User: The target is a copper chaperone from a Xanthomonadaceae bacterium, and the binder is an antibody Fv.

Target: MEFHIDLASQAVNLEKVEQALRAIDPAALVDLDQDGRTLRIAAGLAAPELQGLLQATGLSLATGQVMQQPSVCCGGCGG

Starting binder: VH: EVQLQQSGAELVRPGSSVKISCKGSGYIFTRRPANWVKQRPGQGLEWIGQIYPLVDLANYNGKFKGKATLTADKSSSTAYMQLSSLTSEDSAVYFCASSFLGEDKTEYFWGQGTSVTVSS VL: DIVLTQSPASLTVSLGQRATISCRASESVYGYDDNYLHWYQQKPGQPPKLLIYRASNLASGIPARFSGSGSRTDFTLTINPVEADDVATYYCQQDLRLPVTFGGGTKLEIK

Here is the predicted structure of the unmutated complex.
């Protein structure tokens, strides 16, 4: 599954996030966009699991800041 | 076979601290958070917090910040909870449990519980 | 915090009858296309045992006479038919948001 996290100007410790994710899913991929605003994660976690993990790393997240992306369904399925 | 094996009963004095343990076996300990739950005699269940053992990161219920401290030893597959400044309100059975948040519940496990009695 | 309110606090049913237990959440537990509300059974001296996960999914090894329904804020655990082994306390639990919270429990007794 793929997730986008709106960091809302929070600093992120990318190494800590990556270590925590890889502990759960060794194949996890973590990326921060160029502006430092969006954390992108590919991992085999349910969204509430991911939110809890990210909060343990020190991020403050409200509902809606973790956005599960469409998988490979059709690359643009409307709703 | 997955097991969560907790340390034995504790009889302790007010004002002291106690540290109880939860040893996981039959699964990859570091791939799951360990959760702690309090149950006072004849009462319901309260979530204390959870720890991610590989990275030593924890989430706490705000009610238990300053009361409980969660740690883990990944080499021995053991989670620990220390309770400080004990009062009679801390007398309870404490459970450890595998993952709560959003996971597939088909491999969900609880320890047998550890009784802590705080007596004056 | 999401407060879970169970009703009734206790109920007594005859063997073979239907038992219905309600759980109401102070905020919706629906998110990420599912309801993160679970049901547990606990007998004295034992840890809780998972019965139903994500509102309506029967946990492994649990008899089909247990079922769950509801969404968002209103949930129901149904035991039909009630058997002697079902004497226990039942809890709902949510894990959509931290802190994880539990309902106050419902004691089931057989008359």
């Amino acid at each position: 599954m793929e997730f986008h996290i709106d960091l809302a100007s929070q600093a992120v410790n990318l190494e800590k996030v990556e270590q925590a994710l890889r502990a759960i899913d060794p194949a996890a991929l973590v990326d921060l966009d160029q502006d430092g605003r969006t954390l992108r994660i590919a991992a085999g976690l349910a969204a509430p699991e991911l939110q809890g993990l990210l909060q343990a790393t020190g991020l403050s997240l409200a509902t809606g800041q973790v956005m599960q992306q469409p998988s490979v369904c059709c690359g643009g399925c409307g709703g | 076979e997955v097991q969560l094996q907790q340390s034995g009963a504790e009889l302790v004095r007010p004002g002291s601290s106690v540290k109880i343990s939860c040893k996981g076996s039959g699964y990859i300990f570091t791939r799951r958070p360990a959760n702690w739950v309090k149950q006072r005699p004849g009462q319901g269940l309260e979530w204390i917090g959870q720890i991610y053992p590989l990275v030593d990161l924890a989430n706490y219920n705000g009610k238990f910040k300053g009361k409980a401290t969660l740690t883990a030893d990944k080499s021995s597959s053991t989670a620990y909870m220390q309770l400080s400044s004990l009062t009679s309100e801390d007398s309870a059975v404490y459970f450890c449990a595998s993952s709560f948040l959003g996971e597939d519940k088909t491999e969900y496990f609880w320890g047998q519980g550890t009784s802590v009695t705080v007596s004056s | 915090d999401i407060v879970l309110t169970q009703s009734p606090a206790s109920l007594t049913v005859s063997l073979g009858q239907r038992a219905t237990i309600s759980c109401r959440a102070s905020e919706s537990v629906y998110g990420y296309d599912d309801n993160y509300l679970h049901w547990y059974q606990q007998k004295p001296g034992q840890p809780p045992k998972l019965l139903i996960y994500r509102a309506s999914n029967l946990a492994s090894g649990i008899p089909a006479r247990f079922s769950g329904s509801g969404s968002r804020t209103d949930f129901t655990l149904t035991i039909n038919p009630v058997e002697a082994d079902d004497v226990a306390t039942y809890y709902c639990q949510q894990d959509l948001r931290l802190p994880v919270t539990f309902g106050g429990g419902t004691k089931l007794e057989i008359k």

Where is the site?

Expert: It centres on helical stretches around Lys16 to Ile24 and Ala47 to Thr57, plus nearby loop and strand residues. All structures and outcomes here are computed, and none is confirmed by experiment. H: and L: mark the binder's heavy and light chains, each numbered sequentially; target residues have no prefix. Each design is compared with the parent sequence, the best so far.

User: H:Glu103, in CDR-H3, has no stable target contact. Would H:E103P be preferred over the parent sequence?

Expert: Yes, it is predicted to bind better, and it is kept. The proline rests against Met1, Gly44 and Leu45, a largely nonpolar patch that probably suits a compact ring better than a carboxylate.

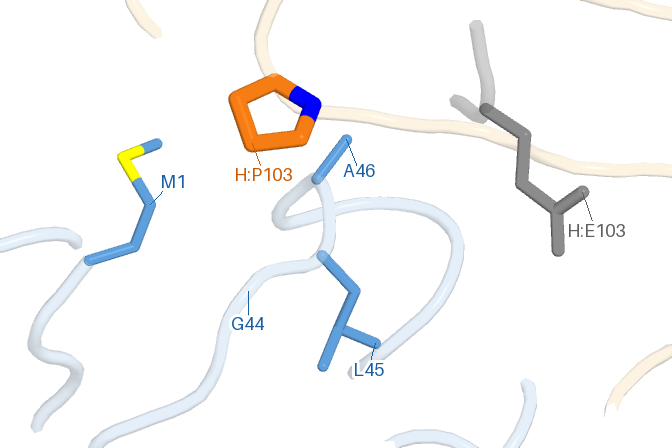
H:E103P near Met1, Gly44 and Leu45, with the old side chain in gray overlaid on the new pose, the new one in orange and target residues in blue. The close-ups each come from a single predicted structure, whose polar contacts are dashed; a bond that most other predictions lack is treated as absent in the text.

User: L:Tyr36, in CDR-L1, lies against Pro48. Would L:Y36F make the binder better?

Expert: Probably not; it looks far worse and is dropped. The variant cannot be placed confidently on the target. Only the hydroxyl is removed, which suggests that it matters, though the contacts do not show why.

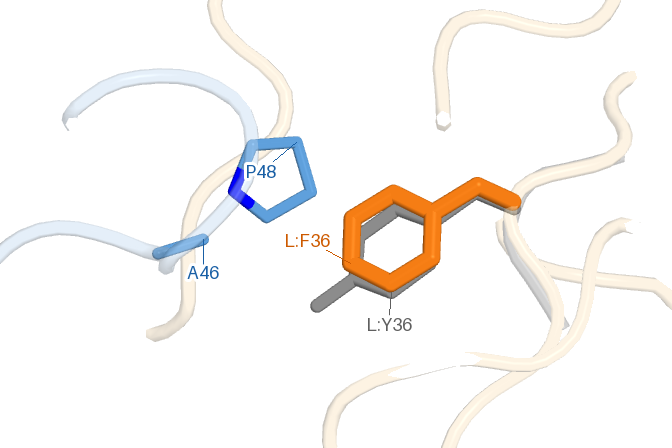
L:Y36F overlaid on the parent pose, beside Ala46 and Pro48.

User: H:Ala58 in CDR-H2 grazes Ala56. H:Leu101 in CDR-H3 touches Glu49 and shares a backbone hydrogen bond with Ala46. L:Tyr32 in CDR-L1 contacts Ala47, Pro48 and Gln68 and hydrogen-bonds to the Val66 backbone. Is H:A58G + H:L101N + L:Y32P a gain, a loss or neutral?

Expert: A predicted gain, and all three mutations carry forward. H:Gly58 still grazes Ala56, H:Asn101 keeps the Ala46 bond and adds a backbone hydrogen bond to Glu49, and L:Pro32 retains Ala47 and Gln68. Elsewhere, H:Tyr52 gains a hydrogen bond to Glu49, and H:Phe100 settles against Leu45 and Glu49. Better engagement of Glu49 may explain the gain, but no single mutation can be credited.

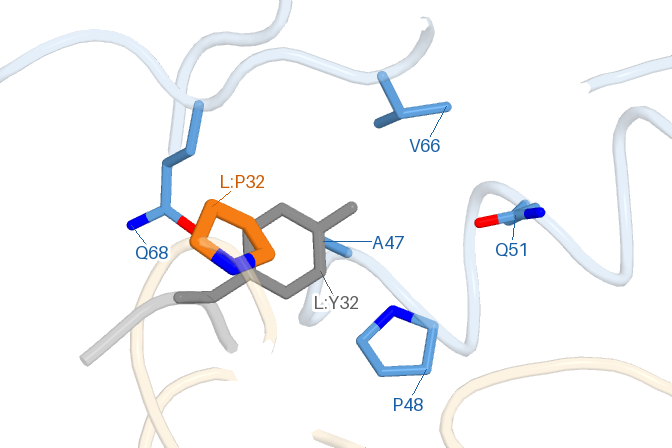
L:Y32P with Ala47, Pro48, Val66 and Gln68.

User: H:Pro33, in CDR-H1, only brushes Glu49. Does H:P33L reduce affinity?

Expert: Yes, predicted affinity falls sharply, so proline stays. The leucine meets Gln55 in a different binding pose. Proline may hold the loop in a shape that the parent's pose needs.

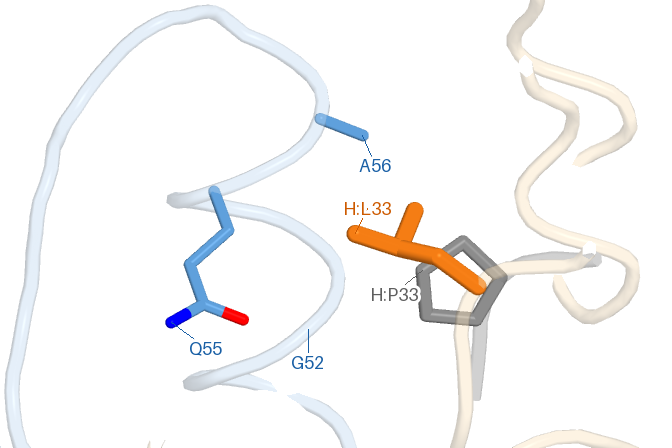
H:P33L near Gly52, Gln55 and Ala56, with the old binder overlaid on the new pose.

User: L:Tyr36 now sits against both Ala46 and Pro48. What is the consequence of L:Y36D?

Expert: Greatly reduced binding is predicted, with no reliable pose, so tyrosine remains. A short, charged aspartate is probably a poor cover for these nonpolar residues. Since phenylalanine also fares badly, ring and hydroxyl both seem to matter.

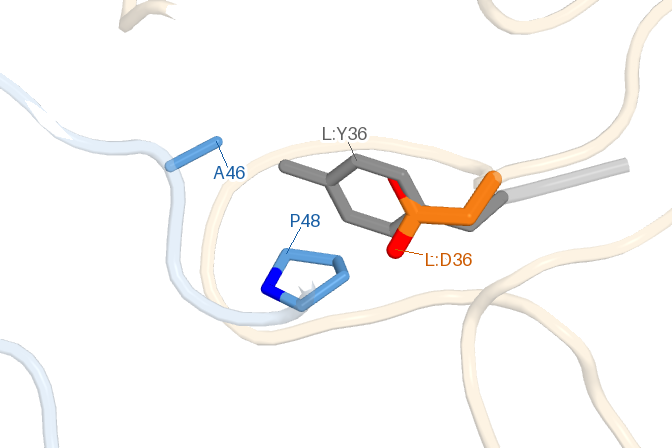
L:Y36D beside Ala46 and Pro48.

User: H:Leu54, in CDR-H2, leans on Ala23. Would H:L54S be preferred for engaging the target?

Expert: Yes, modelled binding improves, and this becomes the parent sequence. The serine's backbone hydrogen-bonds to Gln19. H:Arg31 shifts from Pro26 to Ile24 and H:Val55 gains Lys16, while H:Tyr52 loses Ile24 and H:Leu57 loses Thr57. A smaller side chain may let the loop sit more favorably against the helix.

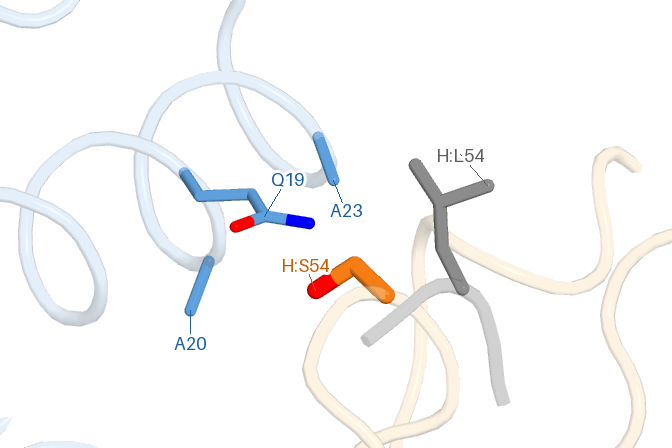
H:L54S with Gln19, Ala20 and Ala23.

User: H:Arg31 in CDR-H1 touches Ile24; H:Val55 in CDR-H2 meets Lys16, Gln19 and Ala20; H:Phe100 in CDR-H3 covers Ile24, Leu45 and Glu49. Would H:R31L + H:V55T + H:F100N improve the binder?

Expert: Probably not; it looks much worse and is discarded. No dependable pose emerges. Making two nonpolar contact residues polar could be costly, as could shortening H:Arg31, but their effects cannot be separated.

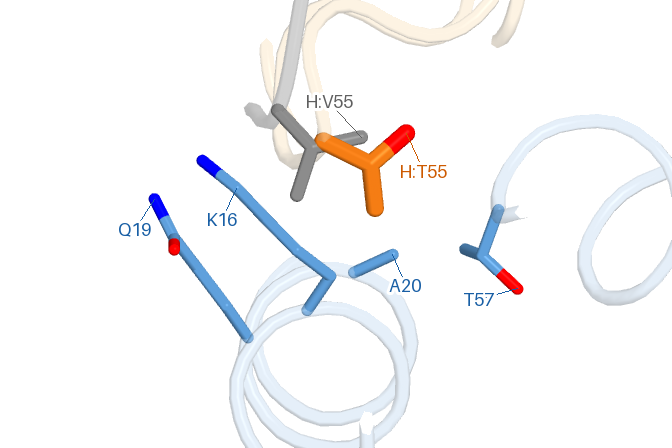
H:V55T overlaid on the parent pose, near Lys16, Gln19 and Ala20.

User: L:Leu98, in CDR-L3, just reaches Gly52 and Gln55. How would you label L:L98F: gain, loss or neutral?

Expert: Neutral in the prediction, so leucine stays. Phenylalanine makes firmer contact with Gly52, but H:Asn59 loses its hydrogen bond to the Ala56 backbone. The changes may cancel.

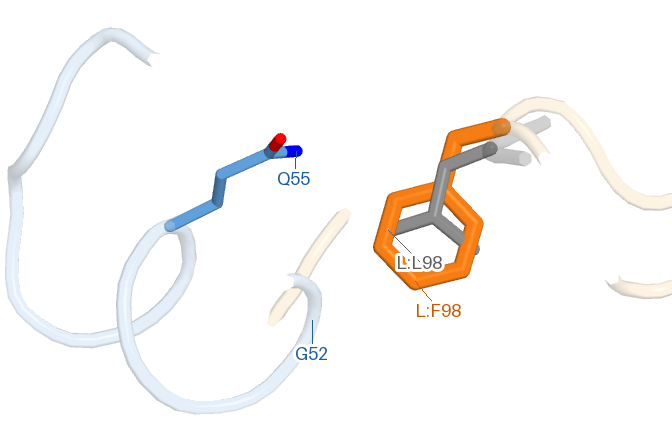
L:L98F beside Gly52 and Gln55.

User: H:Asn59, in CDR-H2, hydrogen-bonds to the backbones of Gly52 and Ala56 and rests on Gln55 and Ala56. Does H:N59R lower affinity?

Expert: Yes, computed affinity drops steeply, and asparagine is retained. The variant has no trustworthy pose. Arginine is probably too long to reproduce the short amide's close fit to the helix backbone.

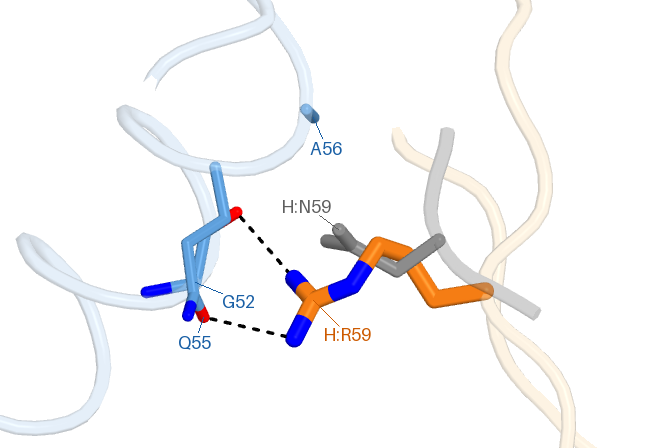
H:N59R with Gly52, Gln55 and Ala56.

User: H:Arg31 lies against Ile24. What does H:R31K do to binding?

Expert: Predicted binding is essentially unaltered, and arginine stays. Lysine also contacts Ile24, suggesting that either long, positively charged side chain serves.

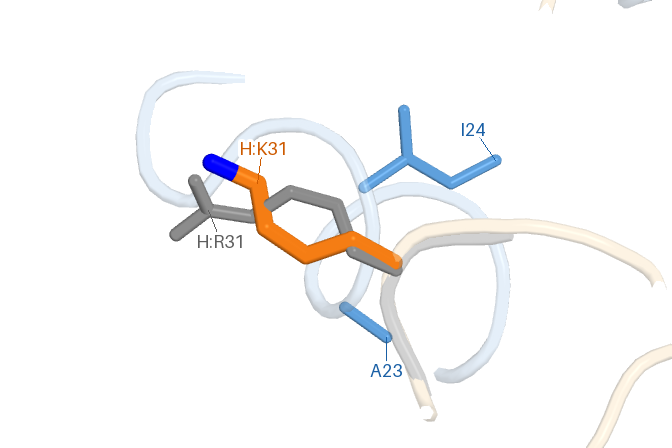
H:R31K beside Ala23 and Ile24.

User: At that same Ile24 contact, would H:R31I be preferred over the parent sequence?

Expert: No, the parent is expected to bind far better and is kept. Isoleucine only skims Ala23 and Ile24. Although hydrophobic, this branched side chain probably lacks the reach of arginine or lysine.

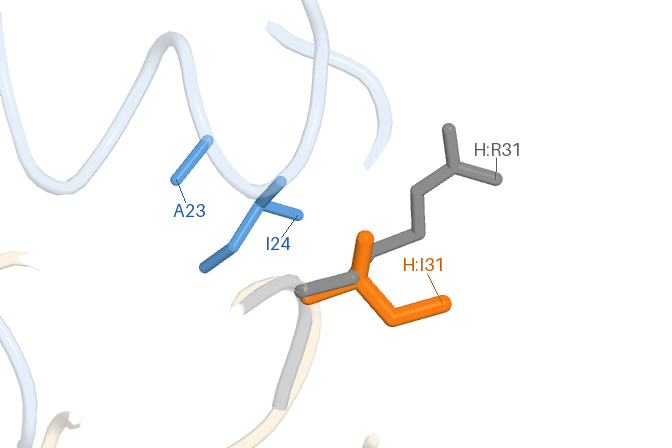
H:R31I beside Ala23 and Ile24.

User: H:Gln50, in CDR-H2, makes only glancing contact with Gly52. Would H:Q50L make the binder better?

Expert: Probably not; it looks far worse, so glutamine remains. Leucine has no consistent target contact, and H:Tyr52 loses a hydrogen bond to Glu49. Glutamine may support that polar interaction indirectly.

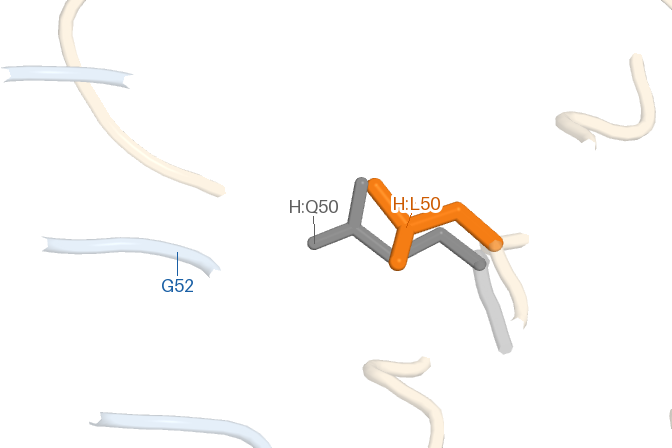
H:Q50L near Gly52.

User: In CDR-H2, H:Tyr52 hydrogen-bonds to Glu49 and the backbones of Glu49 and Leu53 while lying on Gly52, Leu53 and Ala56, and H:Leu57 touches Lys16 and Ala56. L:Pro32 meets Ala47 and Gln68. Is H:Y52F + H:L57Y + L:P32A a gain, a loss or neutral?

Expert: A large predicted loss, so none is adopted. H:Phe52 keeps the packing and adds Ile24 but loses the hydrogen bonds. H:Tyr57 holds only Ala56, and L:Ala32 scarcely reaches Gln68. H:Ser54 also loses its Gln19 bond, and H:Val55 leaves Gln19 and Ala20. The missing hydroxyl is a plausible cause, though this design does not isolate it.

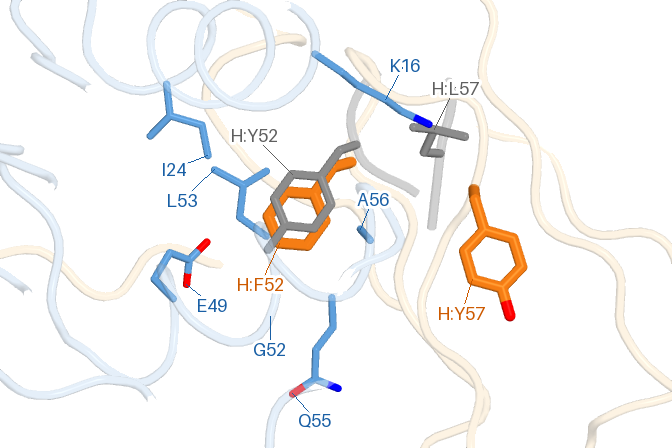
H:Y52F + H:L57Y with Lys16, Ile24, Glu49, Leu53 and Ala56.

User: L:Pro32 still rests on Ala47 and Gln68 in the parent sequence. Does L:P32F reduce affinity?

Expert: No, predicted affinity seems steady, and proline stays. Phenylalanine keeps those contacts and adds Pro48, Gln51 and Val66. H:Leu57 regains Thr57, while L:Leu96 trades its Pro48 contact for a backbone hydrogen bond to Gln51. The larger ring may mostly redistribute packing.

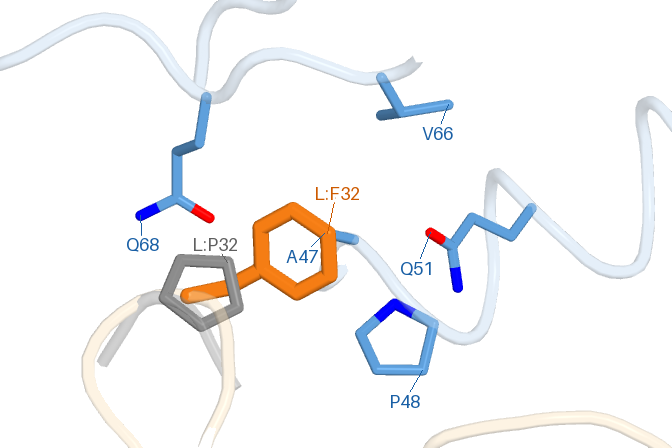
L:P32F with Ala47, Pro48, Gln51, Val66 and Gln68.

User: L:Asp33, in CDR-L1, lightly brushes Met1 and Gln68. How would you summarise L:D33G?

Expert: Modelled binding is about the same, so aspartate remains. Glycine makes no lasting target contact, and this side chain probably contributes little.

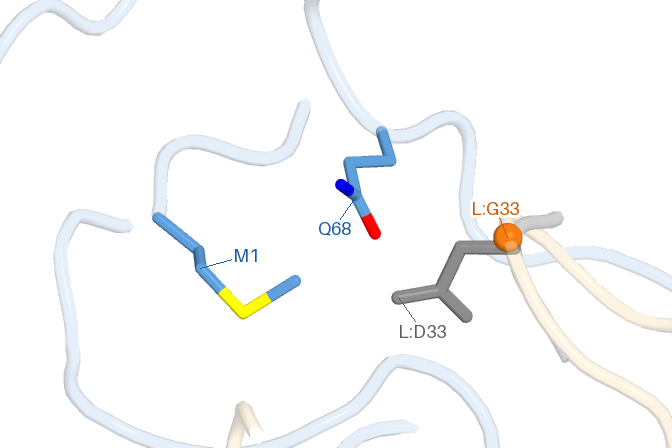
L:D33G near Met1 and Gln68.

User: Which design is best overall, and what does this target want?

Expert: The best carries H:L54S + H:A58G + H:L101N + H:E103P + L:Y32P. It is predicted to bind far better than the start, with a confidently modelled interface.

Final binder: VH: EVQLQQSGAELVRPGSSVKISCKGSGYIFTRRPANWVKQRPGQGLEWIGQIYPSVDLGNYNGKFKGKATLTADKSSSTAYMQLSSLTSEDSAVYFCASSFNGPDKTEYFWGQGTSVTVSS VL: DIVLTQSPASLTVSLGQRATISCRASESVYGPDDNYLHWYQQKPGQPPKLLIYRASNLASGIPARFSGSGSRTDFTLTINPVEADDVATYYCQQDLRLPVTFGGGTKLEIK

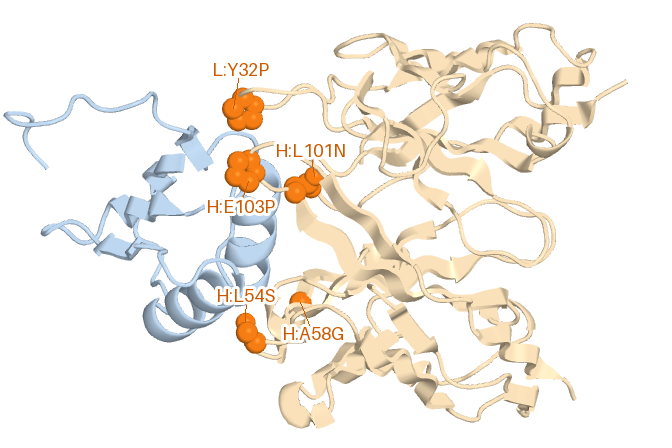
The final complex, with the target pale blue, the binder pale orange and side chains that differ from the start as orange spheres.

The predictions favor a CDR-H2 that combines packing with hydrogen bonds: H:Tyr52 at Glu49 and Leu53, the short amide of H:Asn59 at Gly52 and Ala56, and a small H:Ser54 near Gln19. They also favor H:Pro103 on the Met1 and Leu45 patch, L:Tyr36 over Ala46 and Pro48, and a long arginine or lysine at H:31 against Ile24. Nonpolar H:Val55, H:Leu57 and H:Phe100 and the backbone bonds of H:Asn101 fill out the interface, though these positions change only in combinations.

L:32 accepts proline or phenylalanine, and L:33 and L:98 each tolerate the mutation tried. The predictions argue against phenylalanine or aspartate at L:36, arginine at H:59 and isoleucine at H:31. They also disfavor leucine in place of H:Pro33 or H:Gln50, so a residue with little target contact is not necessarily free to change.